Q: An arginine on a short helix stands out in this site, among glycines and hydrophobic side chains. The target is a sulfur carrier protein from Actinomycetota.

Target sequence: MGDDEPLIINGQPRSYETGLGIPVLITELLPGSIGSGDPELPTGIAVAVNGIVVPRGQWPRTDLHAGDRIEIVKAVQGG

Starting minibinder: GPVPEEVFDELYKIIKEFPKNAKTMREILDIVQNAISNRAMNMFVDAFADVDGGDEASRKELLELLEEVRKAQQ

How do they meet?

A: Structures and outcomes alike are computed here, with no experimental confirmation. That arginine, target R56, forms salt bridges with D46 and D50 on the binder's third helix. On the second helix, binder R26 pairs with target E71. This design is the initial reference.

Q: What happens to predicted affinity in the first trial, with N38->M + N42->I + D46->T?

A: It falls sharply, and no reliable complex emerges. These third-helix replacements remove N42's hydrogen bond to the target V76 backbone and D46's charge beside target R56. Either loss could matter.

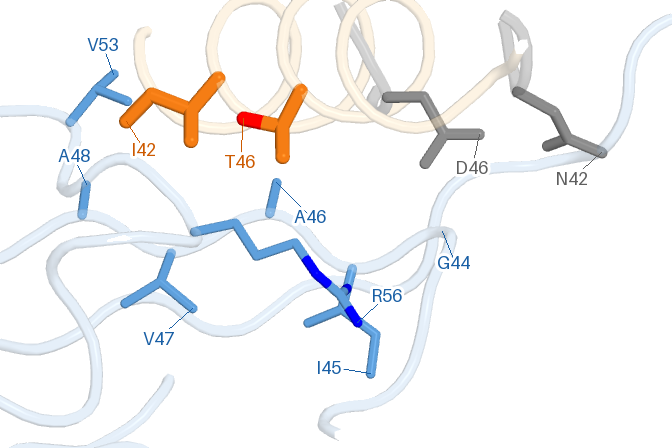
D46->T and N42->I, with old side chains gray, new ones orange, and target residues including G44 and R56 blue. Here and below, any dashes link polar atoms that lie close in one sampled model; the text goes by what most predictions agree on, which may be fewer bonds.

Q: Does N21->F + R26->L + D50->H make a better predicted binder?

A: No, a far worse one, with no dependable placement. Loop residue N21 only grazes the target, so losing the salt bridges to target E71 and R56 seems the likelier cause.

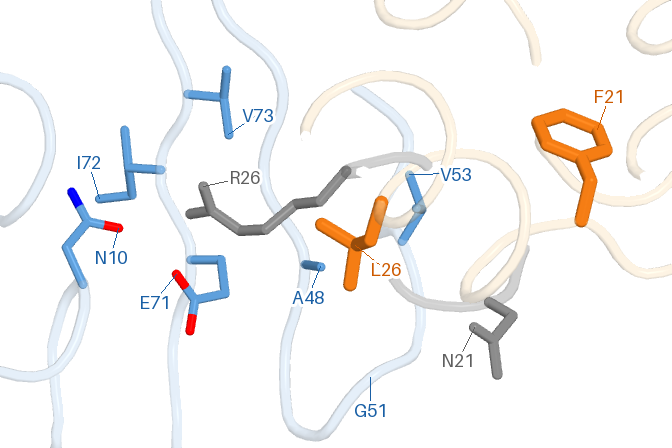
R26->L and N21->F, with target G51, V53 and E71.

Q: Can Y12->F + R39->K + D50->N be expected to out-bind the reference?

A: No, it falls far short, and its position is uncertain. Binder Y12 has no steady contact, and R39 only brushes the target's tail. Neutralizing D50 may leave too little negative charge near target R56.

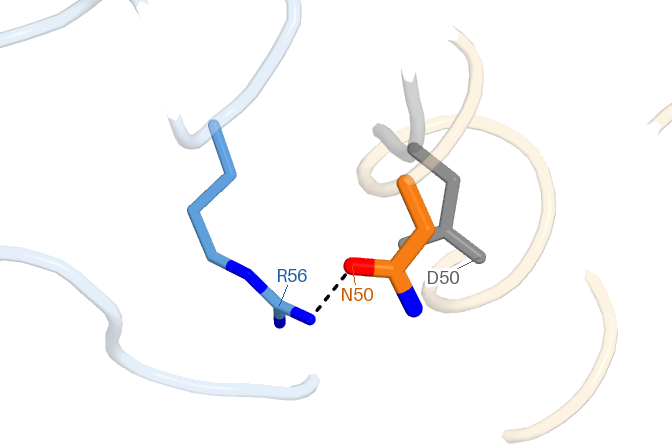
D50->N, with target R56.

Q: Is K20->L + V45->I + D46->E modelled as stronger or weaker than the reference?

A: Stronger, and it becomes the reference. Binder I45 extends its reach to target A46 and V73, while the longer E46 keeps its bonds to target G44 and R56 and adds T43. These gains apparently outweigh the lost backbone hydrogen bond between binder position 20 and target V53.

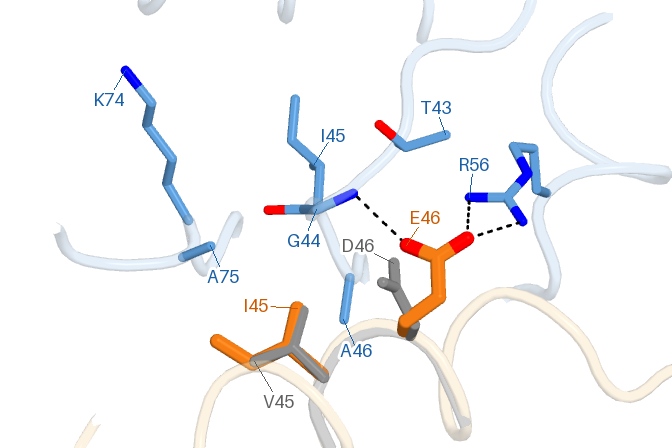
V45->I and D46->E, with target T43, G44, A46 and R56.

Q: How does predicted affinity respond to M41->Y + A49->E + V51->F?

A: It rises, and all three carry forward. On the third helix, E49 keeps alanine's backbone bond to target R56 and adds a salt bridge. It also hydrogen-bonds to the target backbone at G44 and I45 and nestles against T43 and W59, while binder E46 loses its hold on target T43 and G44. Loop residue F51 meets target V53, and Y41 retains the contact with target V76. E49's network looks important, though this trial cannot isolate it.

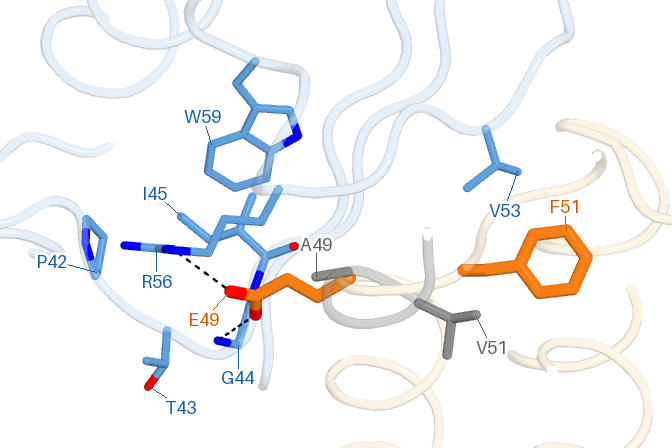
A49->E and V51->F, with target G44, I45, V53, R56 and W59.

Q: Does N38->S + Y41->A + N42->Y improve modelled binding?

A: No, it is much worse, without a convincing complex. All three original residues lie against target A75 or V76. Alanine strips away a ring, and tyrosine may be too bulky to reproduce N42's hydrogen bond.

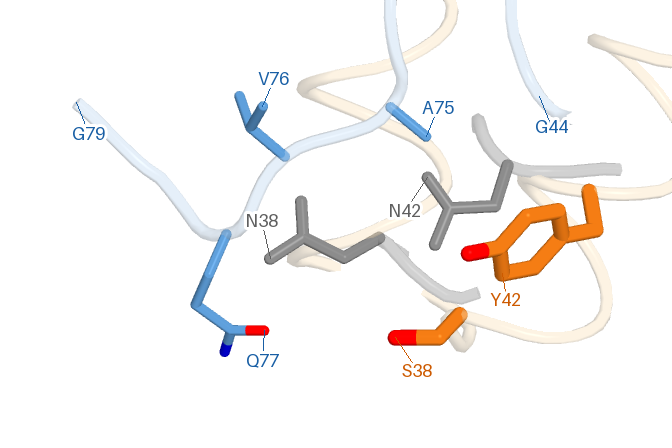
N42->Y and N38->S, with target A75, V76 and G79.

Q: Can A22->V + R26->A + L29->I beat the reference in predicted binding?

A: No, it trails badly and cannot be placed reliably. On the second helix, valine may crowd target G51 where A22 sits close, and losing R26 removes bonds to target N10 and E71.

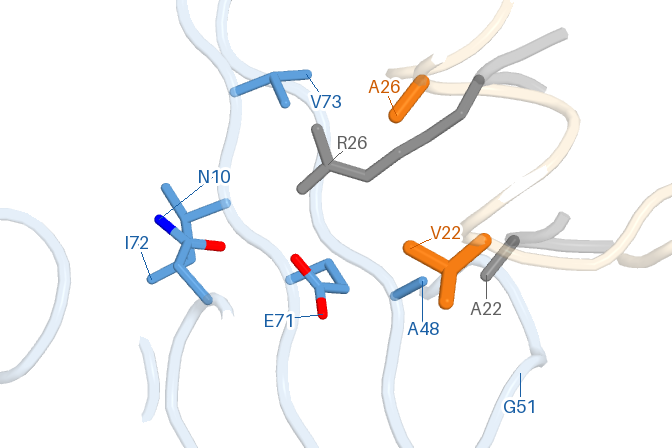
A22->V and R26->A, with target N10, G51 and E71.

Q: Which describes R39->K + I45->V + E46->L + E68->K: a stronger predicted binder or a weaker one?

A: A stronger one, and the new reference. Binder L46 rests against target T43 and G44, where glutamate had only a glancing contact. With E49 serving target R56, a nonpolar neighbour may now suit better. Binder V45 gives up target V73 and A75, but L29 and Y41 respectively pick them up. K39 stays against target G79, and position 68 has no steady contact.

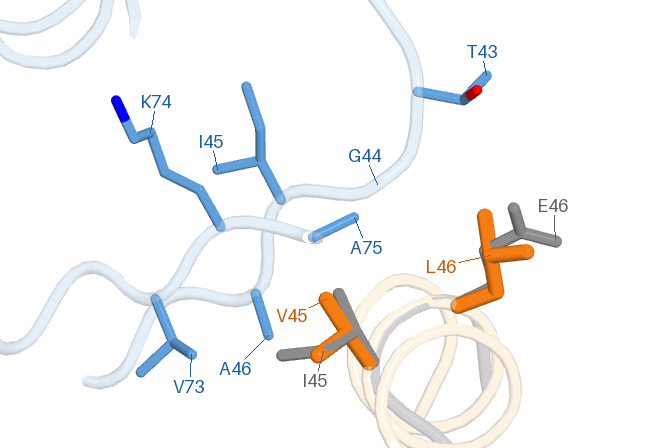
I45->V and E46->L, with target T43, G44, I45 and K74.

Q: What happens to computed affinity with N38->D + K39->R + D50->S?

A: It holds about steady, so the reference stays. Binder D38 still touches target V76, while R39 loosens from target G79. D50 is by now peripheral, perhaps dispensable because E49 pairs with target R56.

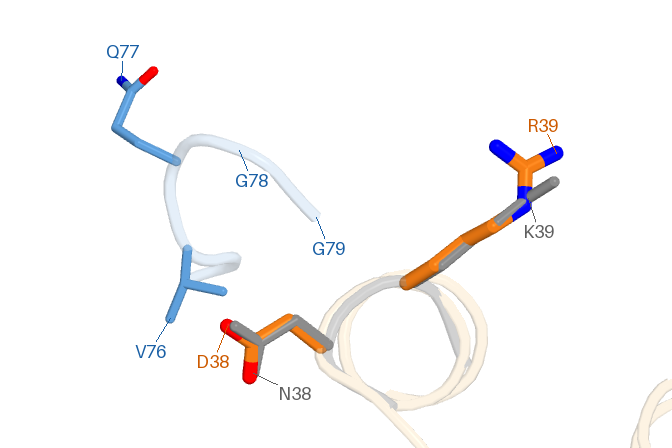
N38->D and K39->R, with target V76 and G79.

Q: Is L20->T + R26->M + E49->Y + F51->Q expected to make a better binder?

A: No, a much worse one, with no trustworthy arrangement. The charged partners of target E71 and R56 disappear together, along with the ring against target V53.

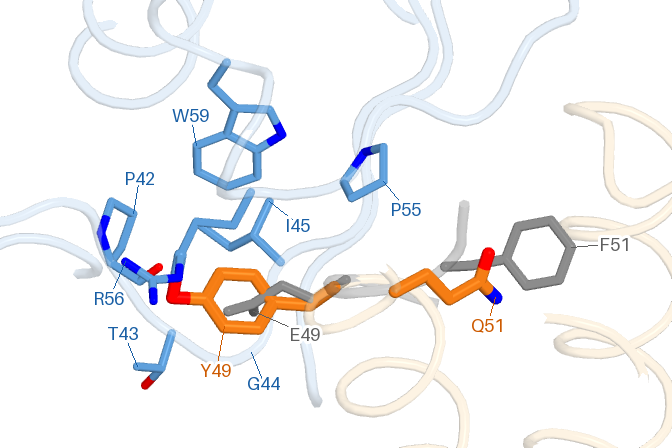
E49->Y and F51->Q, with target G44, P55, R56 and W59.

Q: Can Y41->V + F51->Y + D52->E out-bind the reference in the predictions?

A: No, it falls far short. Binder Y41 hydrogen-bonds to the target K74 backbone and covers A75 and V76, whereas valine scarcely reaches V76. Both loop replacements keep their contacts, which suggests position 41 is responsible.

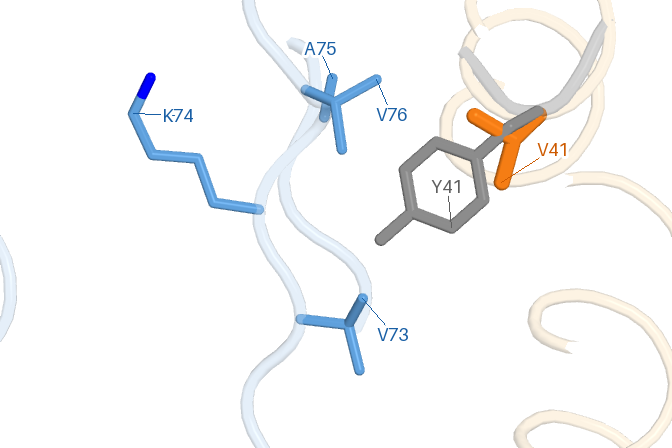
Y41->V, with target K74, A75 and V76.

Q: Is L29->A + L46->M + E49->S predicted to bind more strongly or more weakly?

A: Far more weakly, and the complex is uncertain. Serine lacks E49's reach and charge, and alanine probably cannot fill L29's place against target V73.

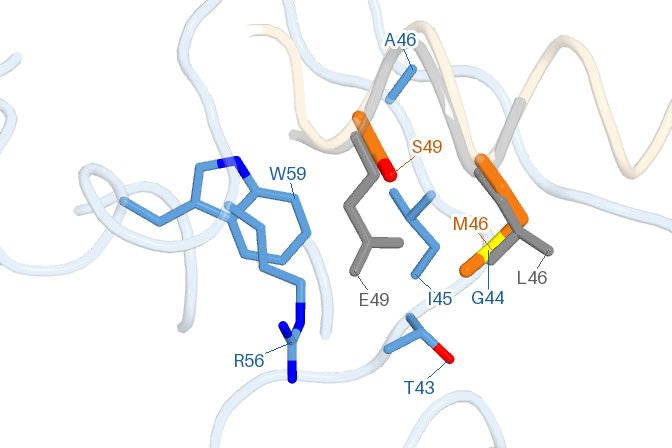
E49->S and L46->M, with target T43, G44 and R56.

Q: Where does modelled affinity go with L20->M + M25->I + F51->H?

A: It drops steeply. Binder I25 gains contact with target V53, but H51 only skims that valine and M20 has no steady partner. Losing phenylalanine's hydrophobic cover may contribute, though these small shifts do not readily explain so large a drop.

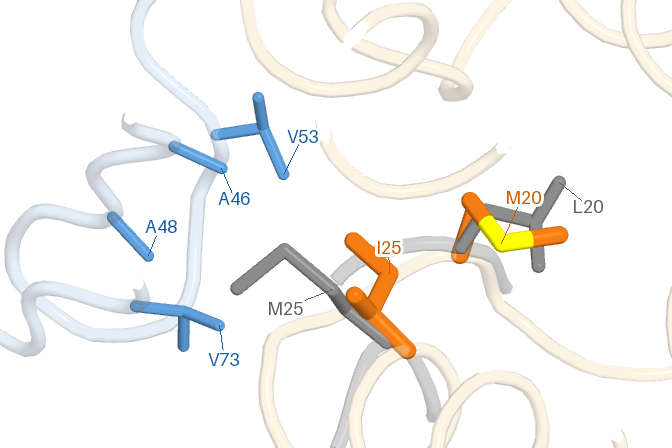
M25->I and L20->M, with target A46, A48 and V53.

Q: Does R26->E + K39->M + N42->E + D52->G improve predicted binding?

A: No, it is far worse. Binder E26 puts a negative charge beside target E71, presumably turning attraction into repulsion. E42 loses asparagine's hydrogen bond to target V76, binder N38 and Y41 also leave that valine, and M39 and G52 make little or no contact.

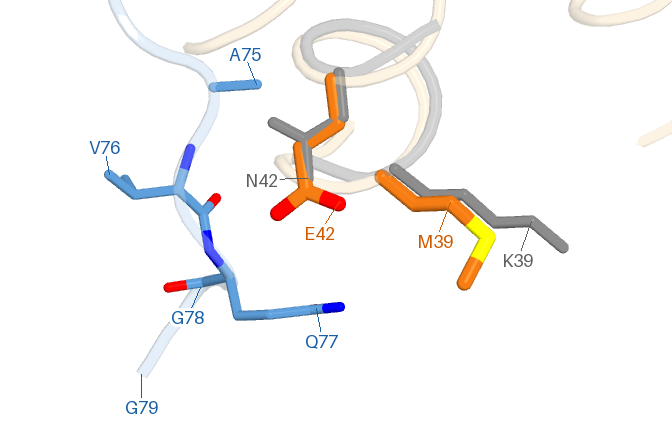
N42->E and K39->M, with target A75, V76, Q77 and G79.

Q: Can R26->K + E49->D + F51->L be expected to surpass the reference?

A: No, it lags far behind. Both salt bridges survive, but K26 misses target N10, and the shorter D49 loses target T43, W59 and the hydrogen bond to I45. Binder L51 lets go of target V53. Keeping the charges alone appears insufficient.

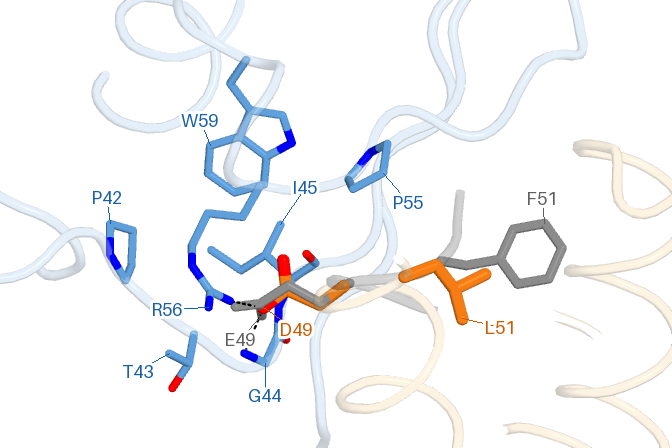
E49->D and F51->L, with target T43, I45, R56 and W59.

Q: Which is Y41->M + E49->A + K68->E in the predictions, stronger or weaker?

A: Much weaker, with no clear binding position. Restoring these starting residues removes side-chain bonds to the target backbone at G44, I45 and K74. With leucine now at binder position 46, target R56 may also lack a close acidic partner.

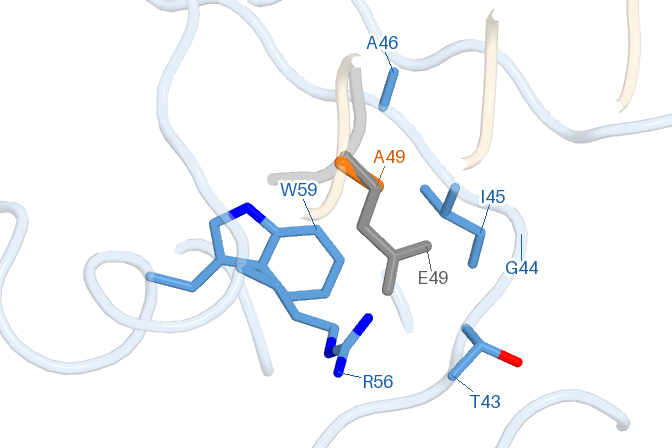
E49->A, with target G44, I45, R56 and W59.

Q: What does N21->L + R26->Y + E49->L + F51->V do to expected affinity?

A: It falls heavily, and no credible complex appears. Tyrosine and leucine offer bulk but cannot replace the salt bridges to target E71 and R56, a plausible cause.

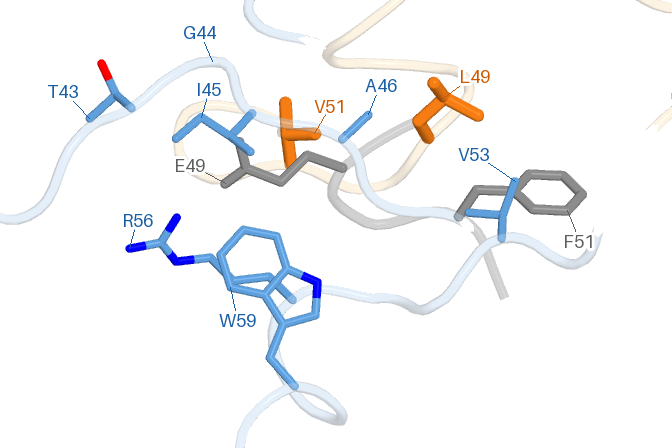
E49->L and F51->V, with target I45, V53 and R56.

Q: Does N38->V + V45->A + E49->Q make a better modelled binder?

A: No, a far worse one, of uncertain placement. Glutamine has E49's length without its charge, and alanine offers less surface to target G44, I45 and K74. Their effects cannot be separated from the change at binder N38.

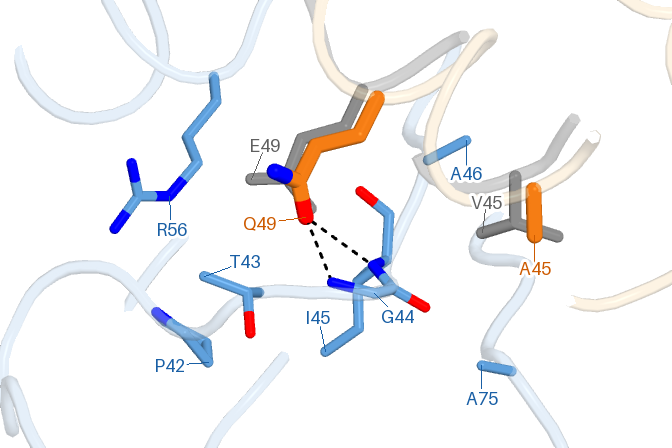
E49->Q and V45->A, with target G44, I45 and R56.

Q: Can L29->R + Y41->W + N42->E + L46->V exceed the reference's predicted affinity?

A: No, it falls far below, without a reliable fit. Arginine brings charge to the hydrophobic contact with target V73, while the replacements at 41 and 42 may disrupt hydrogen bonds to the target backbone at K74 and V76.

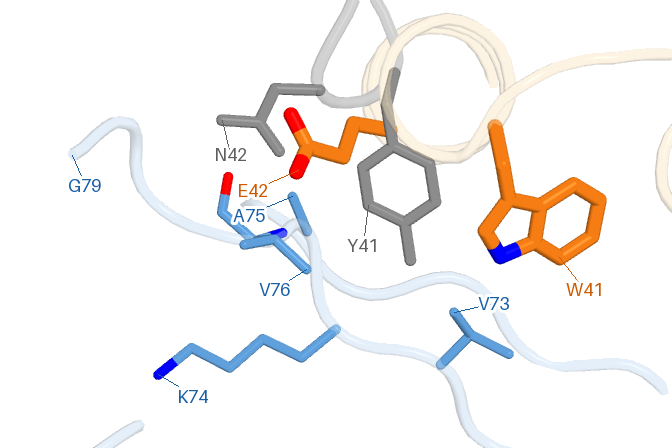
Y41->W and N42->E, with target K74, A75 and V76.

Q: Which design is best overall?

A: The reference from the eighth trial, with a confidently modelled interface and far better predicted binding than the start. It carries K20->L + R39->K + M41->Y + D46->L + A49->E + V51->F + E68->K, with position 45 back to valine.

Final sequence: GPVPEEVFDELYKIIKEFPLNAKTMREILDIVQNAISNKAYNMFVLAFEDFDGGDEASRKELLELLEKVRKAQQ

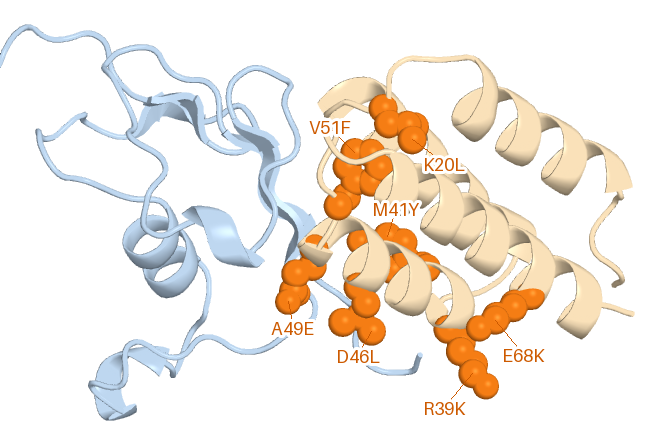
The final complex, with the target pale blue, the binder pale orange and side chains that differ from the start as orange spheres.

Q: What does this target want from a binder?

A: The predictions favor two charged anchors: glutamate at binder position 49, reaching target R56 and the G44 and I45 backbone, and arginine at 26, engaging target E71 and N10. They also favor binder Y41 and N42, which hydrogen-bond to the target backbone at K74 and V76.

Around these, they favor nonpolar side chains: small A22 against target G51, L29 against V73, valine or isoleucine at 45 and leucine at 46 over G44, and F51 against V53. Binder positions 38, 39 and 50 look more tolerant once E49 is present.

Because the replacements come in groups, each preference is an inference. The predictions argue against shortening or neutralizing the anchors, placing an acid beside target E71, and shrinking the aromatic side chains at binder positions 41 and 51.